# A nanobody against a NIPSNAP family protein

A tryptophan in one helix of the NIPSNAP family protein from Gordonia jinghuaiqii offers a binder both a broad aromatic ring and a hydrogen-bonding group. It belongs to a site where hydrophobic helical side chains lie near strands bearing arginine and lysine.

Target sequence: MIFEIRDYVAVPGKLPALISLFNEVSKPLMGKHELELVTAGMTCIGEDAFNGISYTIRFADLGDLDAKWSAFLSDPVWVTELAARTADGPIVGKMTRRVFDETPFGTIA

Starting nanobody sequence: QVQLQESGGGLVQAGGSLRLSCAASGHRFLVETMGWFRQAPGKEREFVGAISIPLLITSYADSVKDRFTISRDNAKNTVYLEMNNLKPEDTAVYYCAADQDYNPEYGKGLPADYWGQGTQVTVSS

In silico complex, binder last:
Amino acid sequence: MIFEIRDYVAVPGKLPALISLFNEVSKPLMGKHELELVTAGMTCIGEDAFNGISYTIRFADLGDLDAKWSAFLSDPVWVTELAARTADGPIVGKMTRRVFDETPFGTIA
Amino acid sequence: QVQLQESGGGLVQAGGSLRLSCAASGHRFLVETMGWFRQAPGKEREFVGAISIPLLITSYADSVKDRFTISRDNAKNTVYLEMNNLKPEDTAVYYCAADQDYNPEYGKGLPADYWGQGTQVTVSS
């Protein structure tokens, strides 16, 4: 199993719009396309506190990650909602990600 | 691994237009952002513009913002650079680059794990 962590920093003043995009669009589409959301949170302490979100998705392997993200990103709902919600400008200022492989540690939980 | 292949370079008159293409192949999940850089003889490589593939956010260097447009064709895994109103100072080797992250601090936020071999653009006066 692998885990992808995505860290987003909102455009200044756009954190509510980013959270709304995640809750109203991203989460339902993750369910539809079987992207297993493990955690989600708003940054409370540290760099970009109260201006970012982070979430983790679990995949079987890199092929599973590629297939499921491809399906998500090509969904007409994603394309339409993203365009509508960013009509006045972007809401994401920066995104970083890492993919972790659990294999060297075995099953932890 | 991601492989990037540029095409569409050539010689063009000042005031003319040219479209560059960059096709990406291999492990596409490694690509969040695709961008363009250029390097003129004797100068450092400079940022031209970038697009976040999933977020459809484009960014440009100030020197090209009103003249260059980046677009994508998801079906072909291809990003385009449309260059209009070309000037002699746009003469350079143009490089396609790809990155797993998105960072709009231009030139700083595209660490460019993957680079194409470059395509020459020459603008005659």
């Amino acid at each position: 199993m692998i885990f992808e962590i995505r860290d987003y920093v909102a455009v200044p003043g756009k954190l509510p719009a980013l959270i709304s995009l995640f809750n109203e669009v991203s989460k339902p589409l993750m369910g539809k396309h079987e992207l297993e959301l493990v955690t989600a949170g708003m940054t409370c302490i540290g760099e970009d506190a109260f201006n970012g979100i982070s979430y983790t998705i679990r995949f079987a392997d890199l092929g599973d990650l590629d297939a499921k993200w491809s399906a998500f990103l090509s969904d007409p709902v994603w394309v339409t909602e993203l365009a509508a919600r960013t009509a006045d400008g972007p809401i994401v200022g920066k995104m970083t990600r890492r993919v972790f492989d659990e294999t060297p540690f075995g099953t932890i939980a | 691994q991601v492989q990037l292949q540029e095409s569409g370079g050539g010689l063009v008159q000042a005031g003319g237009s040219l479209r560059l293409s960059c096709a990406a192949s291999g492990h596409r999940f490694l690509v969040e952002t695709m961008g363009w850089f250029r390097q003129a003889p004797g100068k450092e490589r400079e940022f031209v513009g970038a697009i976040s593939i999933p977020l459809l956010i484009t960014s440009y260097a100030d020197s090209v913002k009103d003249r260059f447009t980046i677009s994508r064709d998801n079906a072909k895994n291809t990003v385009y650079l449309e260059m209009n109103n070309l000037k002699p100072e746009d003469t350079a080797v143009y490089y396609c680059a790809a990155d797993q992250d998105y960072n709009p601090e231009y030139g700083k936020g595209l660490p460019a794990d993957y680079w194409g071999q470059g395509t020459q653009v020459t603008v005659s006066s």

Each step makes one mutation in the reference, the best design so far. All structures and effects come from comparing computed models, and none is measured. Numbering runs sequentially along each chain, without an antibody numbering scheme.

## CDR1 and CDR2 across the helices and strands

The first step changes leucine 55 to aspartate in the binder's CDR2. Carrying this mutation, the nanobody is predicted to bind less well than the reference. Leu55 packs against Val92 in a target loop, whereas the aspartate variant has no reliably modelled pose. A charged group is probably a poor partner for valine, which cannot replace the water it would shed. Leucine stays.

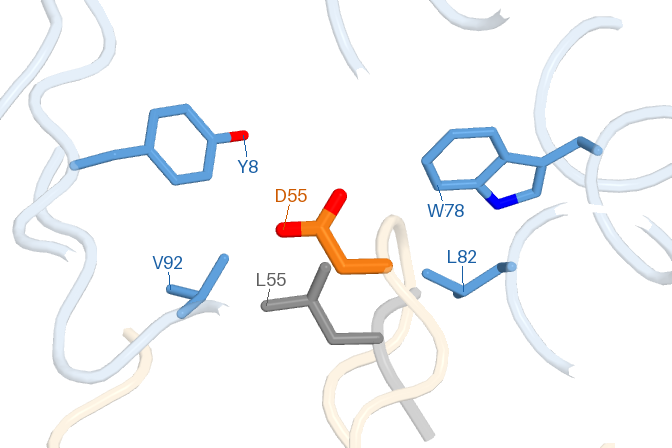
Leucine 55 to aspartate, with the old side chain in gray, the new one in orange, and target residues including Leu82 and Val92 in blue. Each close-up shows one of several predicted models, with close polar atoms joined by dashes; the text goes by what most predictions agree on, which may be fewer bonds.

The variant with phenylalanine 29 to alanine, in CDR1, is predicted to bind the target better. Phe29 lies against the target's Leu62 and Asp66, and its backbone hydrogen-bonds to Arg97. Alanine keeps that bond, still touches Asp66 and adds a backbone bond to it. The binder's His27 takes over at Leu62, while the backbones of Arg28 and Leu30 bond to target Asp66 and Arg97, respectively. Although binder Pro104 loosens from target Gly93 and Lys94, removing the ring seems to let CDR1 settle closer. This variant becomes the reference.

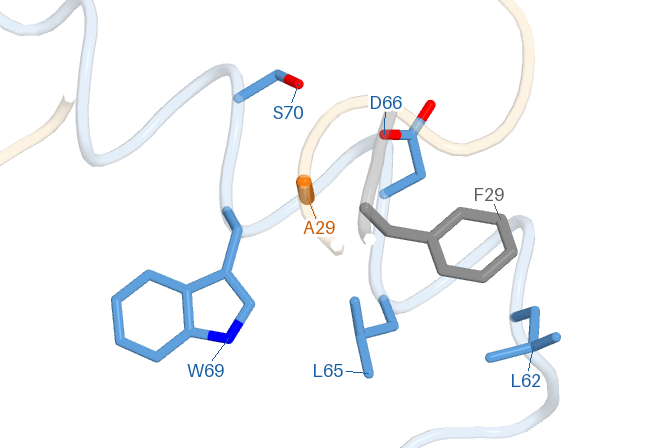
Phenylalanine 29 to alanine, near the target's Leu62, Asp66 and Trp69.

The predicted outcome of proline 54 to leucine, in CDR2, is a gain in binding. Proline touches the target's Leu73 and makes a backbone hydrogen bond to Trp78. Leucine keeps both and also packs against Tyr8, Phe72 and Trp78, suggesting that it fills an aromatic pocket beyond proline's reach. Elsewhere, binder Leu56 meets target Leu82, and binder Arg28 trades its backbone bond to target Asp66 for a salt bridge. Leu54 is carried forward.

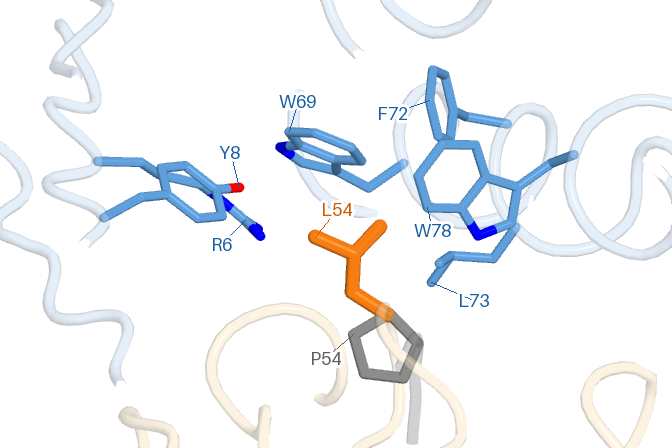
Proline 54 to leucine, among the target's Tyr8, Phe72, Leu73 and Trp78.

Given glutamate 32 to methionine, in CDR1, the variant is expected to fall far short of the reference in binding. Glu32 forms a salt bridge with the target's Arg6 and rests against Met95. With methionine, no dependable pose emerges. A plausible reading is that this spot, near both Arg6 and Arg97, suits an acidic side chain better than a greasy one. The mutation is dropped.

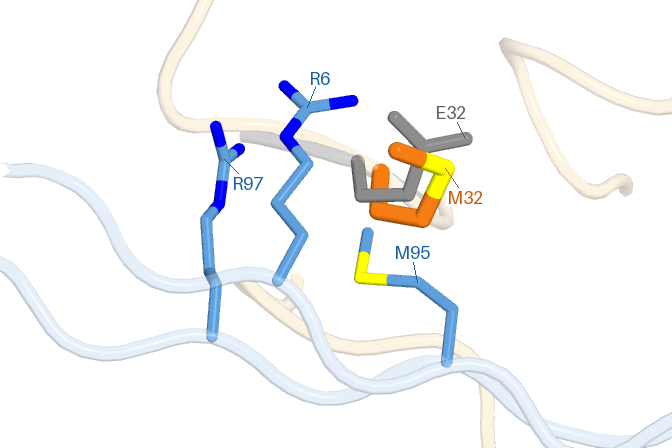
Glutamate 32 to methionine, beside the target's Arg6, Met95 and Arg97.

## CDR3 and the rim of the site

Changing proline 104 to leucine in CDR3 gives poorer predicted binding. In the reference, proline only grazes the target's Gly93 and Lys94. Leucine packs against Pro90 and Gly93 and adds a backbone-to-backbone bond with Gly93. However, binder Ile57 loses target Pro90, and binder Tyr102 loses Gly93 and Lys94. The new contacts appear to come at the expense of more useful ones, so proline remains.

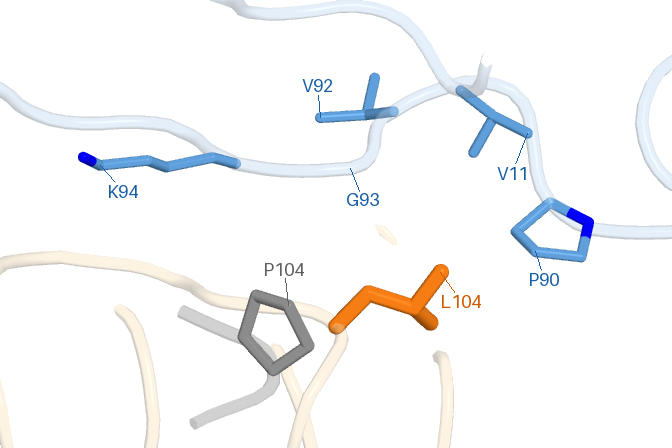
Proline 104 to leucine, near the target's Pro90, Gly93 and Lys94.

With leucine 56 to alanine in CDR2, the binder's predicted affinity is essentially unchanged. Leu56 packs on the target's helical Leu82, which alanine scarcely reaches. That hydrophobic contact seems to contribute little, perhaps because it is peripheral. The reference keeps its leucine.

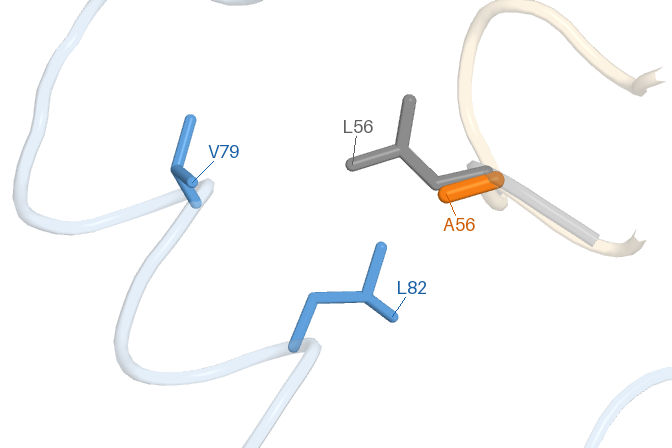
Leucine 56 to alanine, next to the target's Val79 and Leu82.

The variant with aspartate 101 to phenylalanine, in CDR3, is predicted to bind the target less well. Asp101 rests on the target's Thr96 and hydrogen-bonds to the backbone of Arg97. Phenylalanine packs against both residues but cannot make that bond. The binder's Gln100 also loses its bond to the same backbone, while Arg28 regains a backbone bond to target Asp66. The strand's exposed backbone likely needs a polar partner more than extra packing, and Asp101 is retained.

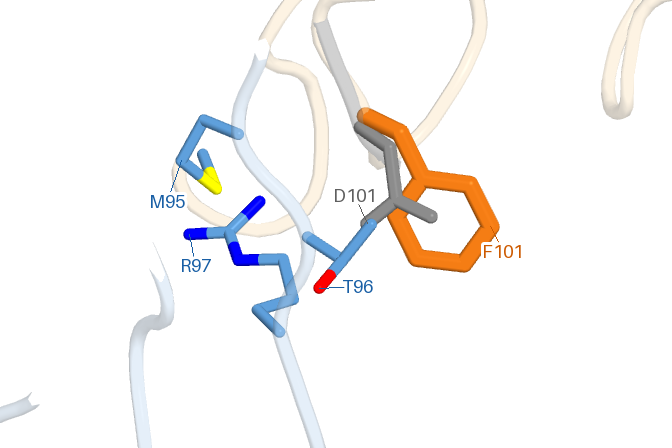
Aspartate 101 to phenylalanine, alongside the target's Met95, Thr96 and Arg97.

The computed outcome of glycine 26 to leucine, in CDR1, is no real change in binding. Neither residue makes a lasting contact with the target, so the added bulk has nothing to pack against. A new contact between binder Ile53 and target Leu73 brings no evident benefit. Glycine stays.

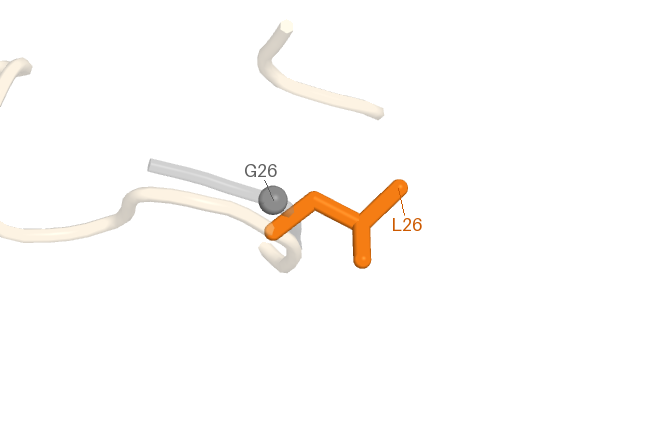
Glycine 26 to leucine, with no target residue close enough to be drawn.

## The aromatic pocket and the neighbouring strand

Given leucine 55 to proline, in CDR2, the variant is expected to bind far more weakly than the reference. Proline still packs on the target's Val92, as leucine does, but the adjacent binder residue, Leu54, loses its backbone bond to target Trp78. Proline restricts backbone geometry and may distort the loop. Taken with the aspartate result, this suggests that position 55 needs both a nonpolar side chain and an ordinary backbone. Leucine is kept.

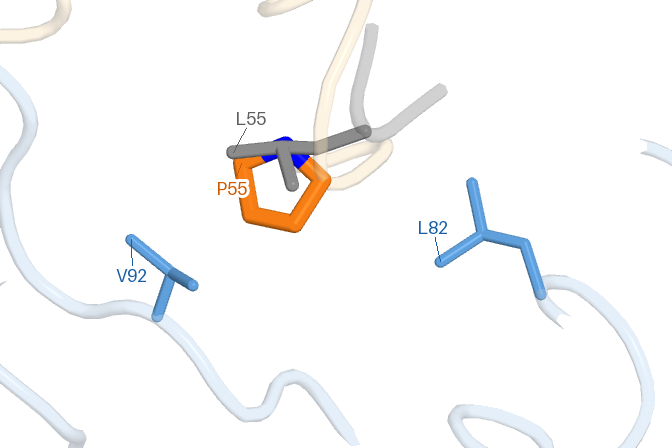
Leucine 55 to proline, near the target's Leu82 and Val92.

The variant with glutamine 100 to tyrosine, in CDR3, shows much the same predicted binding. Gln100 makes hydrogen bonds with the target's Arg97, one through its own backbone and one to the arginine's backbone. Tyrosine replaces these with packing against Arg97. Aromatic rings often sit well on arginine, so the exchange may be roughly even. The reference is unchanged.

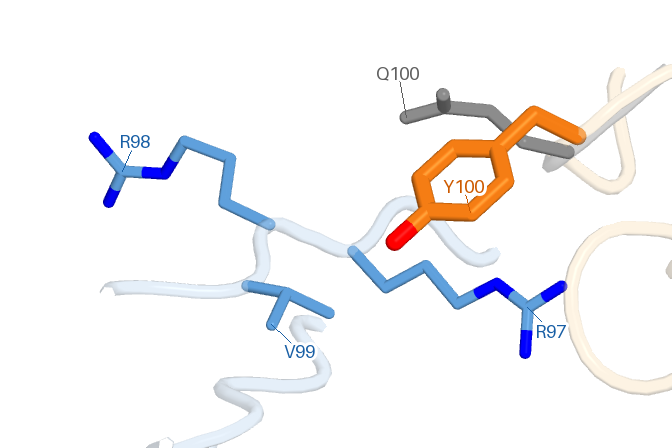
Glutamine 100 to tyrosine, beside the target's Arg97, Arg98 and Val99.

Carrying tyrosine 102 to glycine in CDR3, the binder is impaired in predicted binding. Tyr102 covers the target's Val92, Gly93 and Lys94 and pairs backbone to backbone with Met95. Glycine merely brushes Met95. Binder Leu54 also loses target Tyr8, Gln100 loses its bond to the target's Arg97 backbone, and Arg28 swaps its salt bridge with target Asp66 for a backbone bond. New packing by binder Glu32 on Arg97 and Ile53 on Leu73 does not compensate. The ring probably helps hold CDR3 against the strand, and it stays.

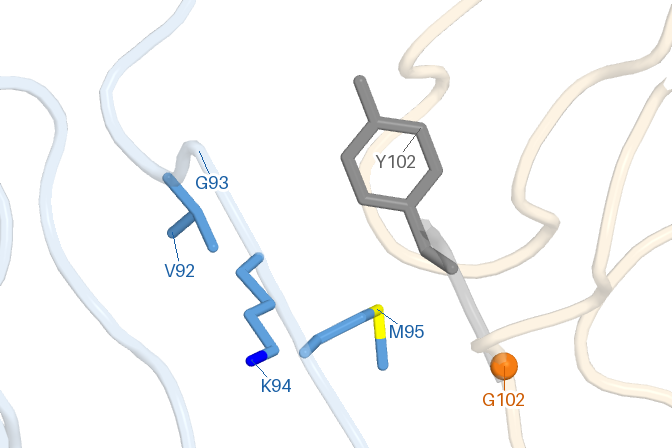
Tyrosine 102 to glycine, over the target's Val92, Gly93, Lys94 and Met95.

The variant with leucine 54 to methionine, in CDR2, is expected to bind about equally well. Methionine keeps the packing on target Phe72, Leu73 and Trp78 and the backbone bond to Trp78, but touches Trp69 in place of Tyr8. The pocket seems to accept either sizeable hydrophobic residue. Binder Glu32 loses its salt bridge to target Arg6 here without an apparent penalty, so that bridge alone may not explain the earlier result at position 32. Leu54 remains.

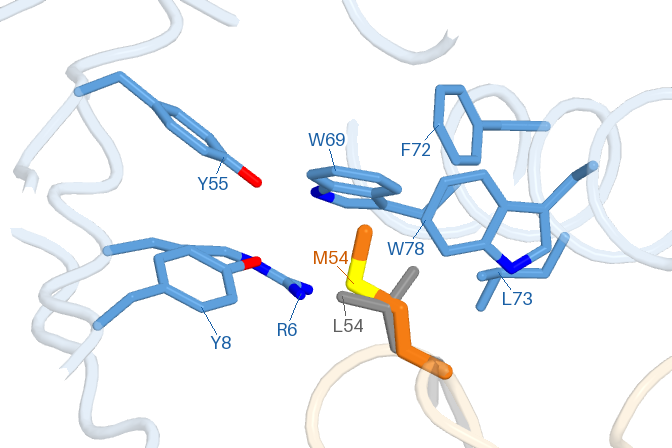
Leucine 54 to methionine, among the target's Tyr8, Trp69, Phe72, Leu73 and Trp78.

## Around the target's charged side chains

The modelled outcome of arginine 28 to proline, in CDR1, is a gain in binding. Arg28 forms a salt bridge with the target's Asp66, which proline only skims. Binder Ile53 gains packing on target Leu73, and the framework's Asn74 gains a hydrogen bond to target Ser74, while binder Gln100 loses the bond from its own backbone to Arg97. These shifts do not clearly explain the gain, though proline may stiffen CDR1 in a useful shape. This variant becomes the reference.

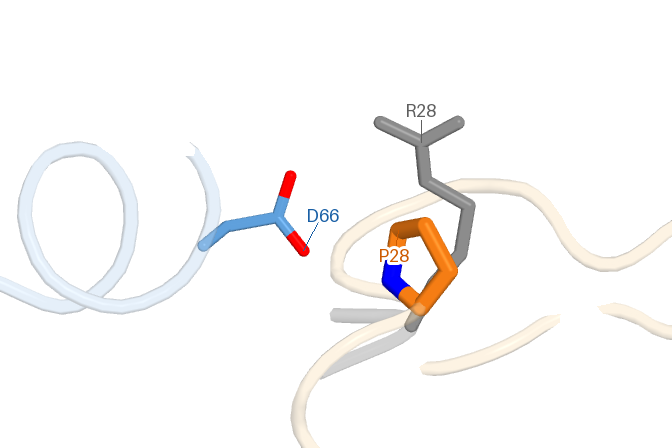
Arginine 28 to proline, next to the target's Asp66.

Given aspartate 101 to glutamate, in CDR3, the variant is expected to match the reference in binding. Both acids pack on the target's Thr96 and bond to the backbone of Arg97. Binder Gln100 exchanges one kind of hydrogen bond to Arg97 for another, and Asn103 slips off target Lys94. Set beside the phenylalanine result, this suggests that the hydrogen-bonding carboxylate matters more than its exact reach. Aspartate is retained.

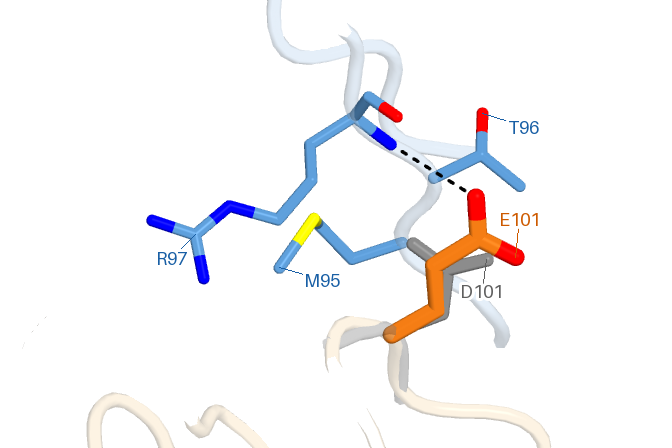
Aspartate 101 to glutamate, alongside the target's Met95, Thr96 and Arg97.

Changing asparagine 103 to aspartate in CDR3 leaves predicted binding about the same. Asn103 packs on the target's Lys94, and aspartate keeps that contact while adding a salt bridge. Surface charge pairs often gain little because water already solvates both partners well, which may be the case here. The mutation is not adopted.

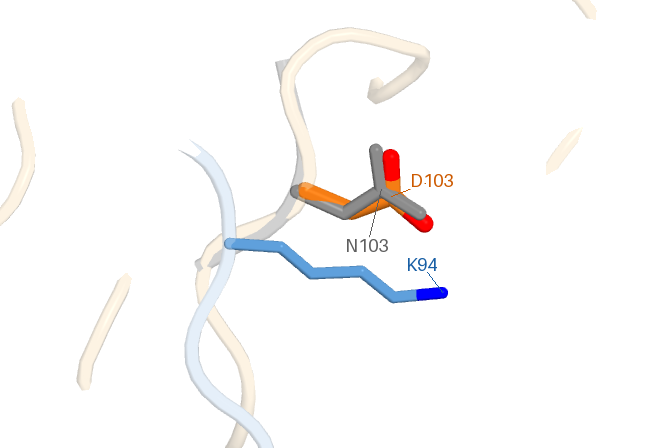
Asparagine 103 to aspartate, beside the target's Lys94.

With alanine 112 to tyrosine in CDR3, the binder's predicted affinity is effectively unchanged. Neither side chain engages the target consistently. Binder Gln100 loses its bond to the target's Arg97 backbone and Asn103 loses its packing on Lys94, suggesting that both contacts are dispensable. Alanine stays.

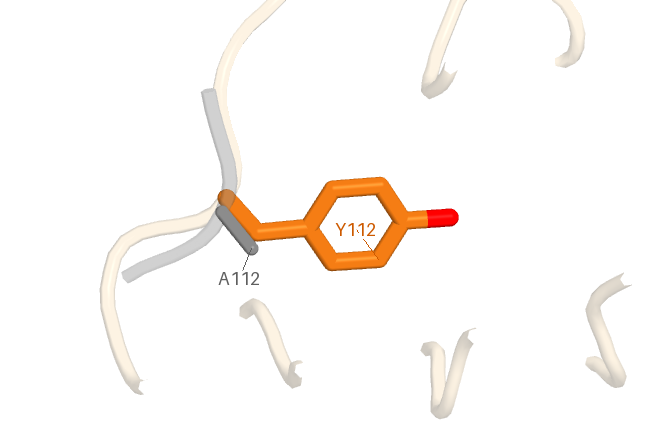
Alanine 112 to tyrosine, with no target residue near enough to be shown.

## The interface as a whole

The best design combines phenylalanine 29 to alanine, proline 54 to leucine and arginine 28 to proline. It is predicted to bind far better than the starting nanobody, with a confidently modelled interface.

Final nanobody sequence: QVQLQESGGGLVQAGGSLRLSCAASGHPALVETMGWFRQAPGKEREFVGAISILLLITSYADSVKDRFTISRDNAKNTVYLEMNNLKPEDTAVYYCAADQDYNPEYGKGLPADYWGQGTQVTVSS

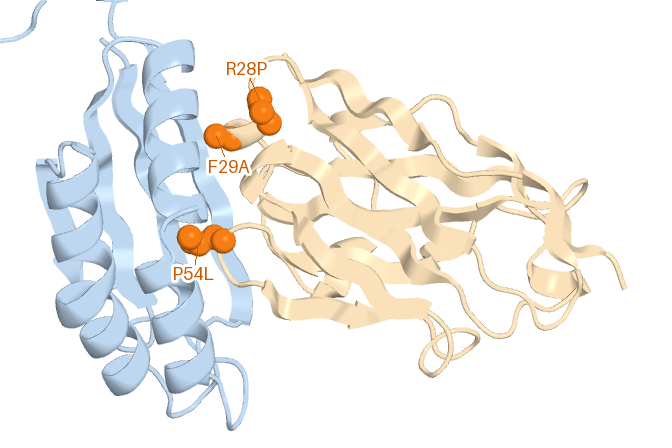
The whole final complex, with the target in pale blue, the binder in pale orange and the side chains that differ from the start as orange spheres.

On the helical side, the predictions favor leucine or methionine at binder position 54, filling the pocket around the target's Phe72, Leu73 and Trp78, with a backbone bond to Trp78. They favor leucine at 55 against target Val92. In CDR1, they prefer proline at 28 and a small residue at 29, with backbone groups meeting target Asp66 and Arg97.

Along the strands, they favor glutamate at binder position 32 near target Arg6, either acid at 101 for the target's Arg97 backbone, and tyrosine at 102 covering Gly93 and Lys94 while pairing with Met95. Binder positions 26, 56, 100, 103 and 112 tolerate the substitutions tried.

The changes to avoid, in these models, are aspartate or proline at 55, hydrophobic replacements for the acids at 32 and 101, removal of the ring at 102, and bulk at 29 or 104 that appears to displace neighbouring contacts.